The starting design is a 75-residue helical minibinder that lays its second and third helices against an NADPH-dependent FMN reductase from Flavobacteriales. All structures and binding effects here are computed estimates that experiments would have to confirm.

Target: MKIIGFAGSNSSQSINKQLVKYTLNEIENEYEAAVEWVDITDYPLPLFGVDLEEKEGIPPNIQKFIDKIQTADGIVVSLAEHNGSYSVAAKNLLDWCSRHTGRFFNDIPLLLMGTSPGAFGAKNVLGAAELRFPKFGANIVSIYSLPSFGDNFSSEKGIVNKELLNTHKVCVSNLIRLISE

Starting binder: MSLLERARGSRDPEDRRIAAEFFDIRREVRKIIGQQQFPAYRAGDAARSDELAELRQGIMKVVRRRFERRLEARR

Predicted starting complex, target first:
Amino acid sequence: MKIIGFAGSNSSQSINKQLVKYTLNEIENEYEAAVEWVDITDYPLPLFGVDLEEKEGIPPNIQKFIDKIQTADGIVVSLAEHNGSYSVAAKNLLDWCSRHTGRFFNDIPLLLMGTSPGAFGAKNVLGAAELRFPKFGANIVSIYSLPSFGDNFSSEKGIVNKELLNTHKVCVSNLIRLISE
Amino acid sequence: MSLLERARGSRDPEDRRIAAEFFDIRREVRKIIGQQQFPAYRAGDAARSDELAELRQGIMKVVRRRFERRLEARR
Repeated sequence: MKIIGFAGSNSSQSINKQLVKYTLNEIENEYEAAVEWVDITDYPLPLFGVDLEEKEGIPPNIQKFIDKIQTADGIVVSLAEHNGSYSVAAKNLLDWCSRHTGRFFNDIPLLLMGTSPGAFGAKNVLGAAELRFPKFGANIVSIYSLPSFGDNFSSEKGIVNKELLNTHKVCVSNLIRLISE
Repeated sequence: MSLLERARGSRDPEDRRIAAEFFDIRREVRKIIGQQQFPAYRAGDAARSDELAELRQGIMKVVRRRFERRLEARR
């Protein structure tokens, strides 16, 4: 089985990138699964617009990104929250993907995550994605929020809060159990 | 690897076709059950969520057996 993970941020220092990579590493260590980090910055895109789409069509990088994620048996994603919503990079990617294929997640089981420096743990963007990702063809298995990233996560230990760690393990096990059936 | 997973990569195109049909059905069952299971999970209704997981597993056990029989009949 193959699990692909990406972050909804284009920052090299993204805390959401760290959470995805940690999650993929836990899957690889605990389960018989191949894992792959997908960096959305490897798929540069112009800002979406209907005039640009009319003139130039859909960027080839969208087909490449969709082909990549559709190789997966399961998807792990962590969304950055910017101004109560998606990052610009994530929203732009989703908008272009939806023009190519409306259900581009292809009903693949998906673990939806988010983390923030603050106490809300990306709750607003997770709420938006919970409503919208099924329309994009995501089969959301669980939602995981990691609040206060600096207090609850370190590069050396991963998730350090016992309850947040146990919740993460349950979310991961739900994903793996479904794709193993 | 299960019989159906092996058939997915088989050199025999009919085995691949049978396996593809099985995996399409599995995707649909996961989708339909997931549409009910995820709201139960969000509501904290563990009993309902467990019930739906058991239903999915029961459905897939029957579907898997039928498709395995189709592959076995070809041998």

Helix 2 runs along the target's loop and strand from Asn139 to Ile143, reaching Asp107 at one end and Glu130 at the other. Helix 3 meets the end of the target chain around Leu178 and Glu181. This design is the current lead until a mutant beats it.

The first mutant is R30S+Y41Q. The binder's Arg30 hydrogen-bonds to the backbone of target Leu178, Ile179 and Glu181, while its Tyr41 rests on Ser142 and bonds to the Ile143 backbone. Predicted binding is greatly weakened relative to the current lead. No reliable pose emerges, perhaps because both replacements are too small to do those jobs, though their effects can't be separated.

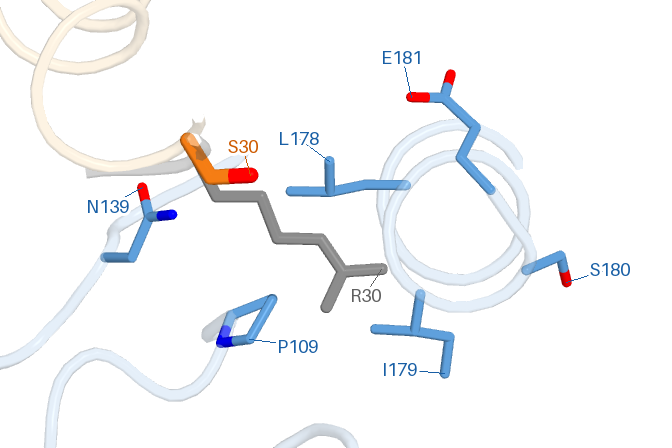
R30S overlaid on the earlier pose near target Asn139 and Leu178 to Glu181, with the old side chain gray, the new one orange and target residues blue. These views use one predicted model apiece and draw its polar contacts as dashes; only those that persist from model to model count as bonds in the text.

F38G removes a binder ring that sits against target Glu130, Ile140 and Ile143. With it, the binder is predicted to bind far less tightly, and its placement becomes uncertain. Glycine probably leaves the two isoleucines uncovered, and it also tends to destabilize helices.

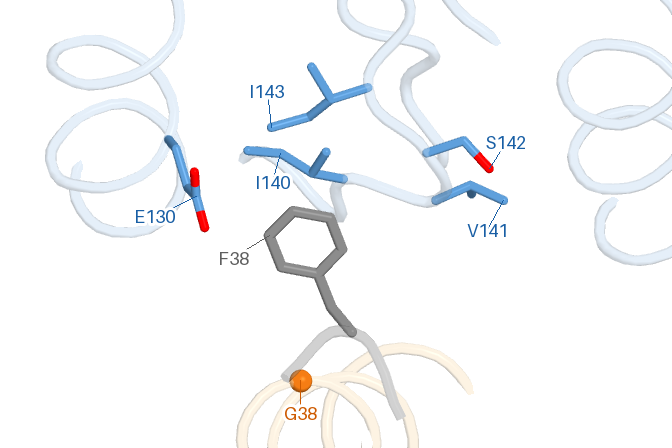
F38G overlaid on the earlier pose, with target Glu130 and Ile140 to Ile143.

G34A+F38L changes the same ring along with the binder's Gly34, which only grazes target Asn139. The computed outcome against the current lead is a large loss, with no dependable pose. Leucine may cover the patch less well than a flat ring, or the added methyl may crowd the target loop.

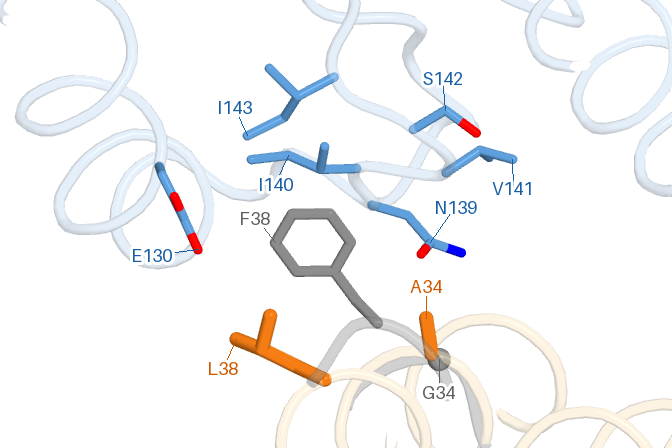
G34A+F38L overlaid on the earlier pose, with target Glu130 and Asn139 to Ile143.

In R27H+Y41W+R56K, the binder gives up Arg27 against target Asn106 and Asp107, Tyr41 on the strand, and Arg56, which touches Leu178 and pairs with Glu181. The prediction is much weaker binding, without a settled pose. Tryptophan is bulkier and lacks tyrosine's hydroxyl, but any of the three mutations could contribute.

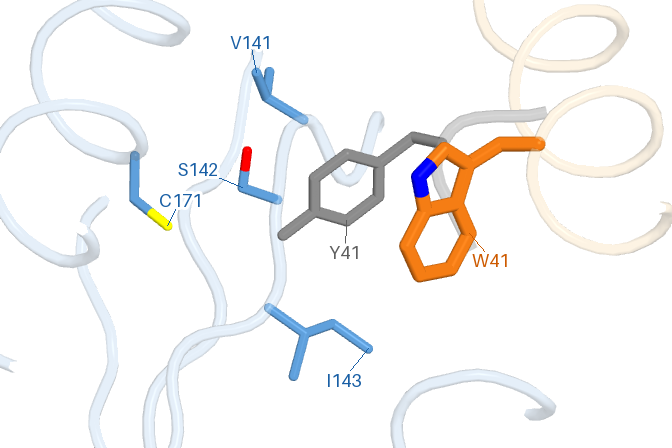
Y41W overlaid on the earlier pose, with target Val141, Ser142, Ile143 and Cys171.

S49H alters a helix 3 serine that has no consistent contact with the target. The binder is now predicted to bind far more tightly, and this becomes the current lead. His49 just brushes target Asn174. Its longer, polar side chain may help bridge a gap, although so light a contact doesn't explain so large a gain.

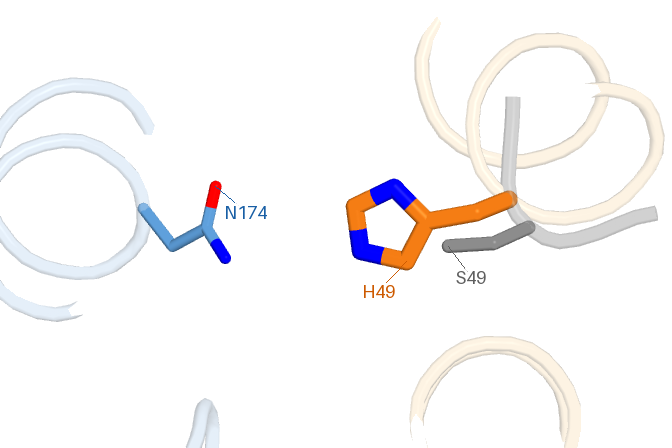
S49H beside target Asn174.

Q37M+E54D+R56A changes the binder's Gln37 and Glu54, neither in steady contact, and Arg56, still on target Leu178 and Glu181. The computed outcome is a gain, so all three are carried forward. Met37 lies against Val141, Asn174 and Leu178, Asp54 forms a salt bridge with Arg177, and Ala56 keeps the Leu178 contact while giving up Glu181. The binder's Arg26 and Arg30 also pair with target Asp73. Hydrophobic burial and better charge pairing plausibly share the credit.

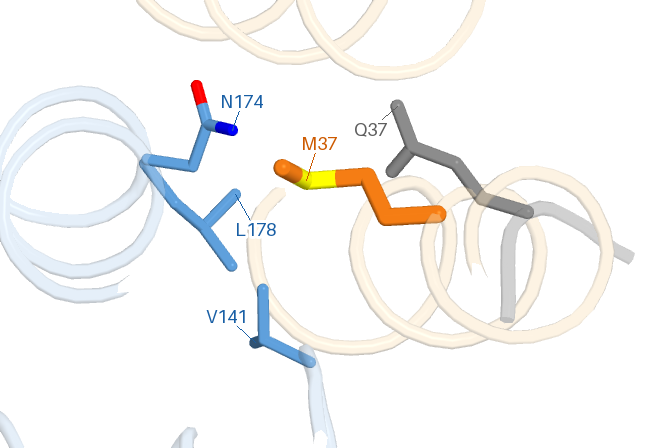
Q37M with target Val141, Asn174 and Leu178.

Next is R30M+F38I+D54E. Binder Arg30 now pairs with target Asp73 and bonds to the Ile179 backbone, Phe38 covers the isoleucine patch, and Asp54 pairs with Arg177. Modelled binding is greatly weakened, and the pose is unreliable. Glu54 keeps its charge, so losing the arginine and the ring seems the likelier cause.

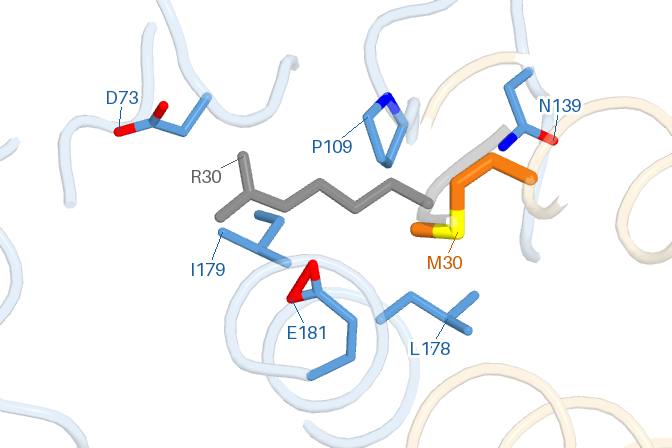
R30M with target Asp73, Pro109, Asn139, Leu178, Ile179 and Glu181.

F38K replaces only the binder's ring, currently against target Glu130, Ile140, Ser142 and Ile143. The binder is expected to bind far less tightly. Lys38 still touches Glu130 and Ile140, but it loses the other two and makes no salt bridge with the glutamate. A thin, charged chain seems a poor cover for this surface, despite the acid next door.

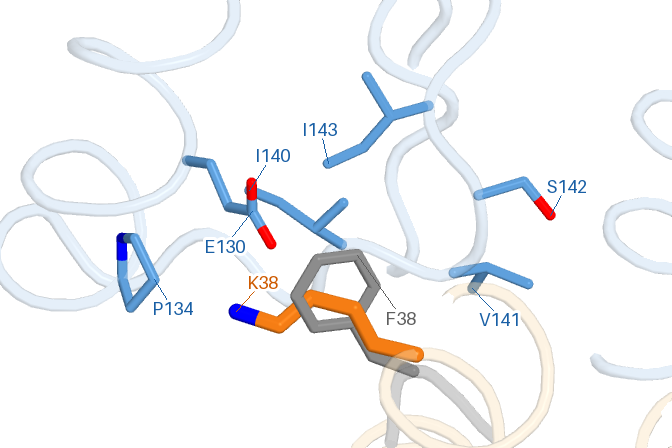
F38K with target Glu130, Pro134 and Ile140 to Ile143.

H49V+D50E+R64N is all in helix 3. In the current lead, His49 hydrogen-bonds to target Asn174 and the Val141 backbone, Asp50 pairs with Arg177, and Arg64 skims Glu181. The predicted outcome is a large loss, with no trustworthy placement. Valine's side chain can't make histidine's hydrogen bonds, though the other mutations may matter too.

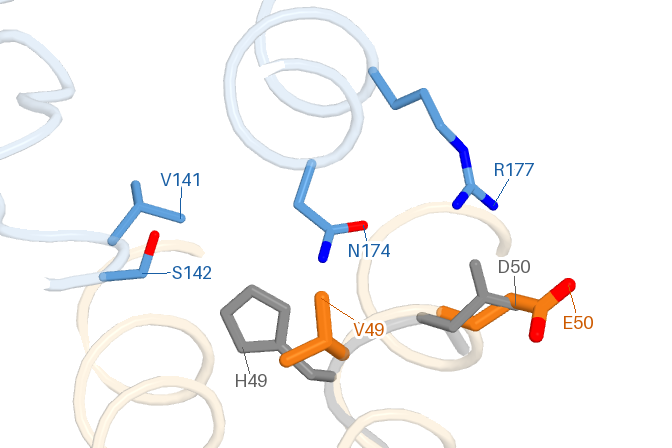
H49V+D50E overlaid on the earlier pose, with target Val141, Ser142, Asn174 and Arg177.

R26L+K31F swaps the binder's Arg26, paired with target Asp73, and Lys31, paired with Asp107 but also close to the like-charged Arg103. Computed binding is much weaker, and no convincing pose is found. Putting hydrophobic groups opposite both aspartates likely costs more than any relief from repulsion.

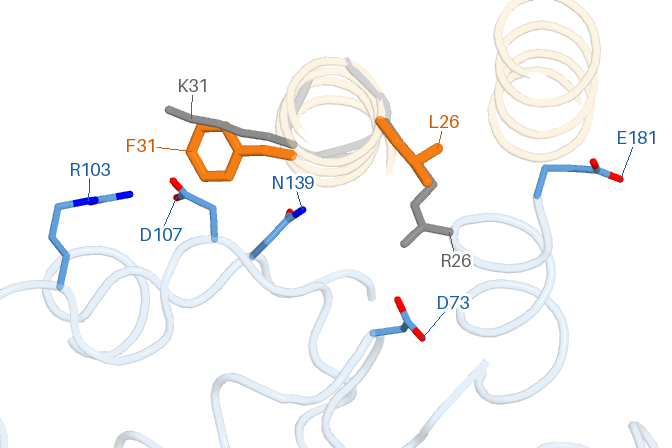
R26L+K31F overlaid on the earlier pose, with target Asp73, Arg103, Asp107, Asn139 and Glu181.

R30K+K31M changes the binder's Arg30, which links target Asp73 to the Ile179 backbone, and Lys31, the partner of Asp107. The binder is predicted to hold on far less tightly, with its position unresolved. Lysine keeps the charge at 30 but lacks arginine's broad hydrogen-bonding head, and methionine can't pair with Asp107. Either could be responsible.

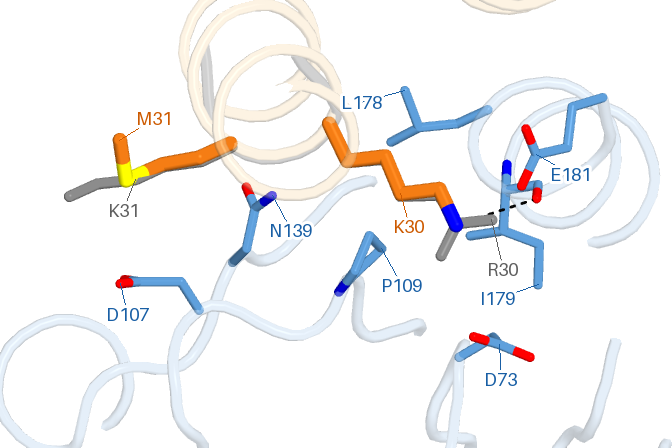
R30K+K31M with target Asp73, Asp107, Pro109, Asn139, Leu178, Ile179 and Glu181.

R30I changes only that arginine, with its ties to target Asp73, Asn139 and Ile179. The modelled outcome against the current lead is a loss. Ile30 nestles against Pro109, Leu178 and Ile179, but the salt bridge and hydrogen bonds are gone. The pocket evidently accepts a hydrophobic group, yet packing seems not to repay the lost polar contacts.

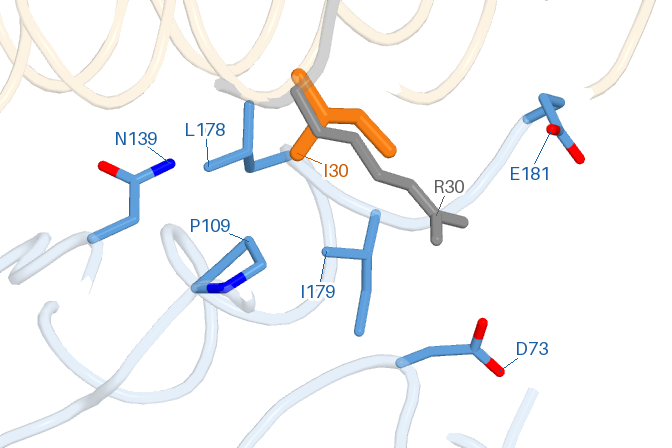
R30I with target Asp73, Pro109, Asn139, Leu178, Ile179 and Glu181.

In Q57L+V62E, the binder's Gln57 touches target Arg177 and Glu181 and hydrogen-bonds to Ser180, while Val62 has no regular contact. Predicted binding improves, making this the current lead. Leu57 lies against Glu181, and Glu62 stays off the target. Elsewhere, binder Arg64 gains a salt bridge to Glu181, Ala53 reaches Asn174, and Gln35 makes a backbone hydrogen bond with Asn139. A small reseating of the helices may be the reason, but neither mutation is isolated.

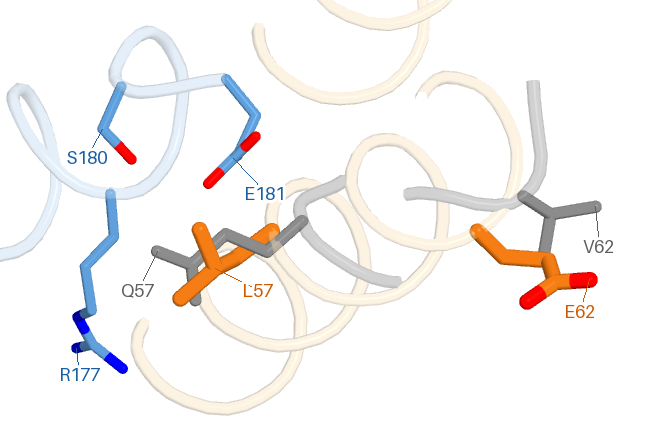
Q57L+V62E with target Arg177, Ser180 and Glu181.

F22L changes a helix 2 residue with no lasting target contact. The binder is predicted to bind less tightly. Leu22 doesn't engage the target either, and binder Arg26 and Arg30 actually add contacts with Glu181 and Leu178. The interface doesn't explain the drop, so the ring may support the binder's own fold.

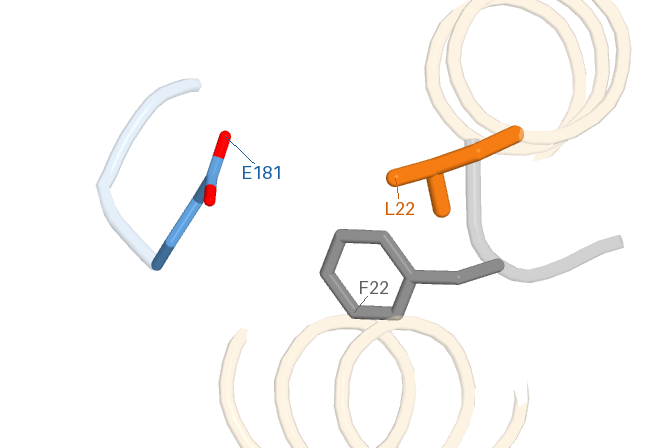
F22L with target Glu181.

R64N replaces the binder arginine that now pairs with target Glu181. The computed outcome is a large loss, and the pose can't be pinned down. Short, neutral asparagine can't form that salt bridge and is a poor helix former, though these may be only part of the cause.

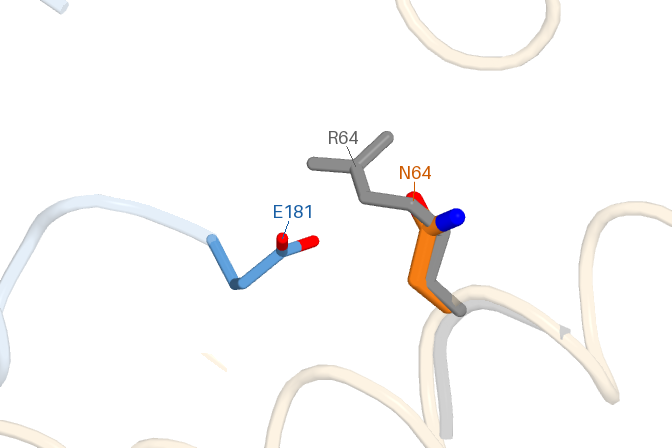
R64N overlaid on the earlier pose, with target Glu181.

K31H+F38Y+R64P changes the binder's Lys31 and Arg64, paired with target Asp107 and Glu181, and Phe38, against Glu130, Ile140 and Ile143. Predicted binding is weakened. Tyr38 keeps the ring's contacts, adds Val141 and Ser142, and hydrogen-bonds to Glu130. His31 merely touches Asp107, and Pro64 leaves the target, so the lost salt bridges may outweigh a well-fitting tyrosine. The drop is milder than with R64N alone, which suggests that losing the Glu181 bridge doesn't fully explain that result.

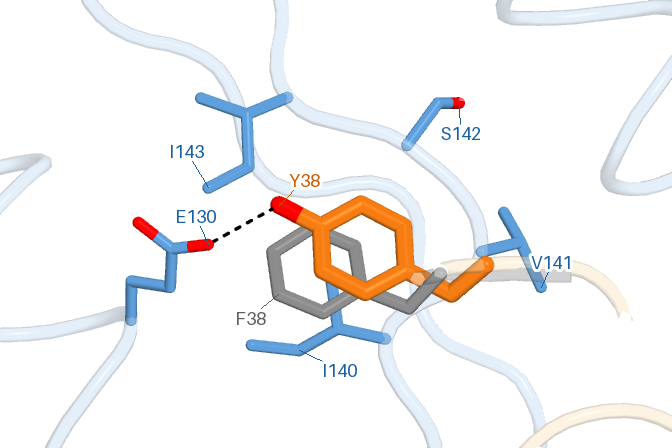
F38Y with target Glu130 and Ile140 to Ile143.

R42K+A53L changes the binder's Arg42, paired with target Glu130, and Ala53, against Asn174 and Arg177. The binder is predicted to bind about as tightly, and the current lead stays. Lys42 preserves the salt bridge, while Leu53 trades Asn174 for Leu178. Binder Arg30 loses Asp73, so small gains and losses may cancel.

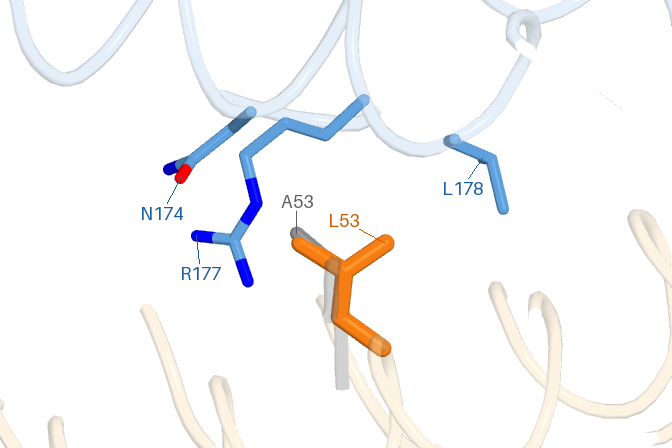
A53L with target Asn174, Arg177 and Leu178.

The best design overall is therefore the start plus Q37M+S49H+E54D+R56A+Q57L+V62E. It is predicted to bind far better than the start, with a confidently modelled interface.

Final binder: MSLLERARGSRDPEDRRIAAEFFDIRREVRKIIGQQMFPAYRAGDAARHDELADLALGIMKEVRRRFERRLEARR

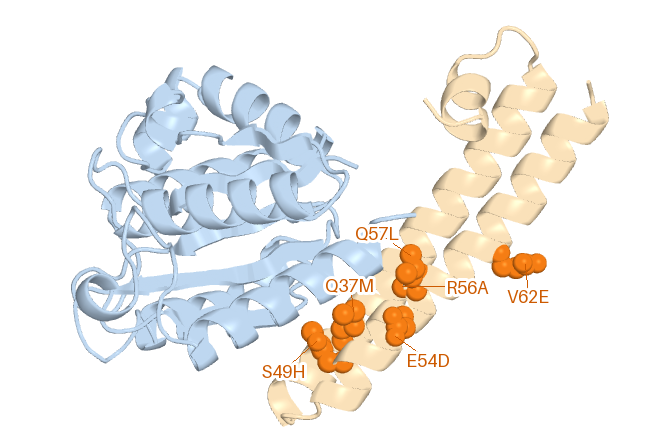
The final complex, with the target pale blue, the binder pale orange and side chains that differ from the start as orange spheres.

At the center of this site, the predictions favor an aromatic ring at binder position 38 over target Ile140 and Ile143, with Tyr41 bonding to the strand's backbone. Phenylalanine is the supported choice at 38, since tyrosine fits but was only tried in a losing combination. They also favor arginine at 30, linking target Asp73 to the Ile179 backbone, and histidine at 49 by Val141 and Asn174, the one gain traced to a single mutation. Met37, Ala56 and Leu57 supply nonpolar contact toward the end of the target chain, though each arrived with other mutations.

Around the rim, the predictions favor complementary charges: binder Arg26 for target Asp73, Lys31 for Asp107, arginine or possibly lysine at 42 for Glu130, Arg64 for Glu181, and aspartates at 50 and 54 for Arg177. They argue against shrinking or charging the side chain at 38, trading those charged partners for neutral residues, and assuming that a residue away from the interface, such as the binder's Phe22, is free to change.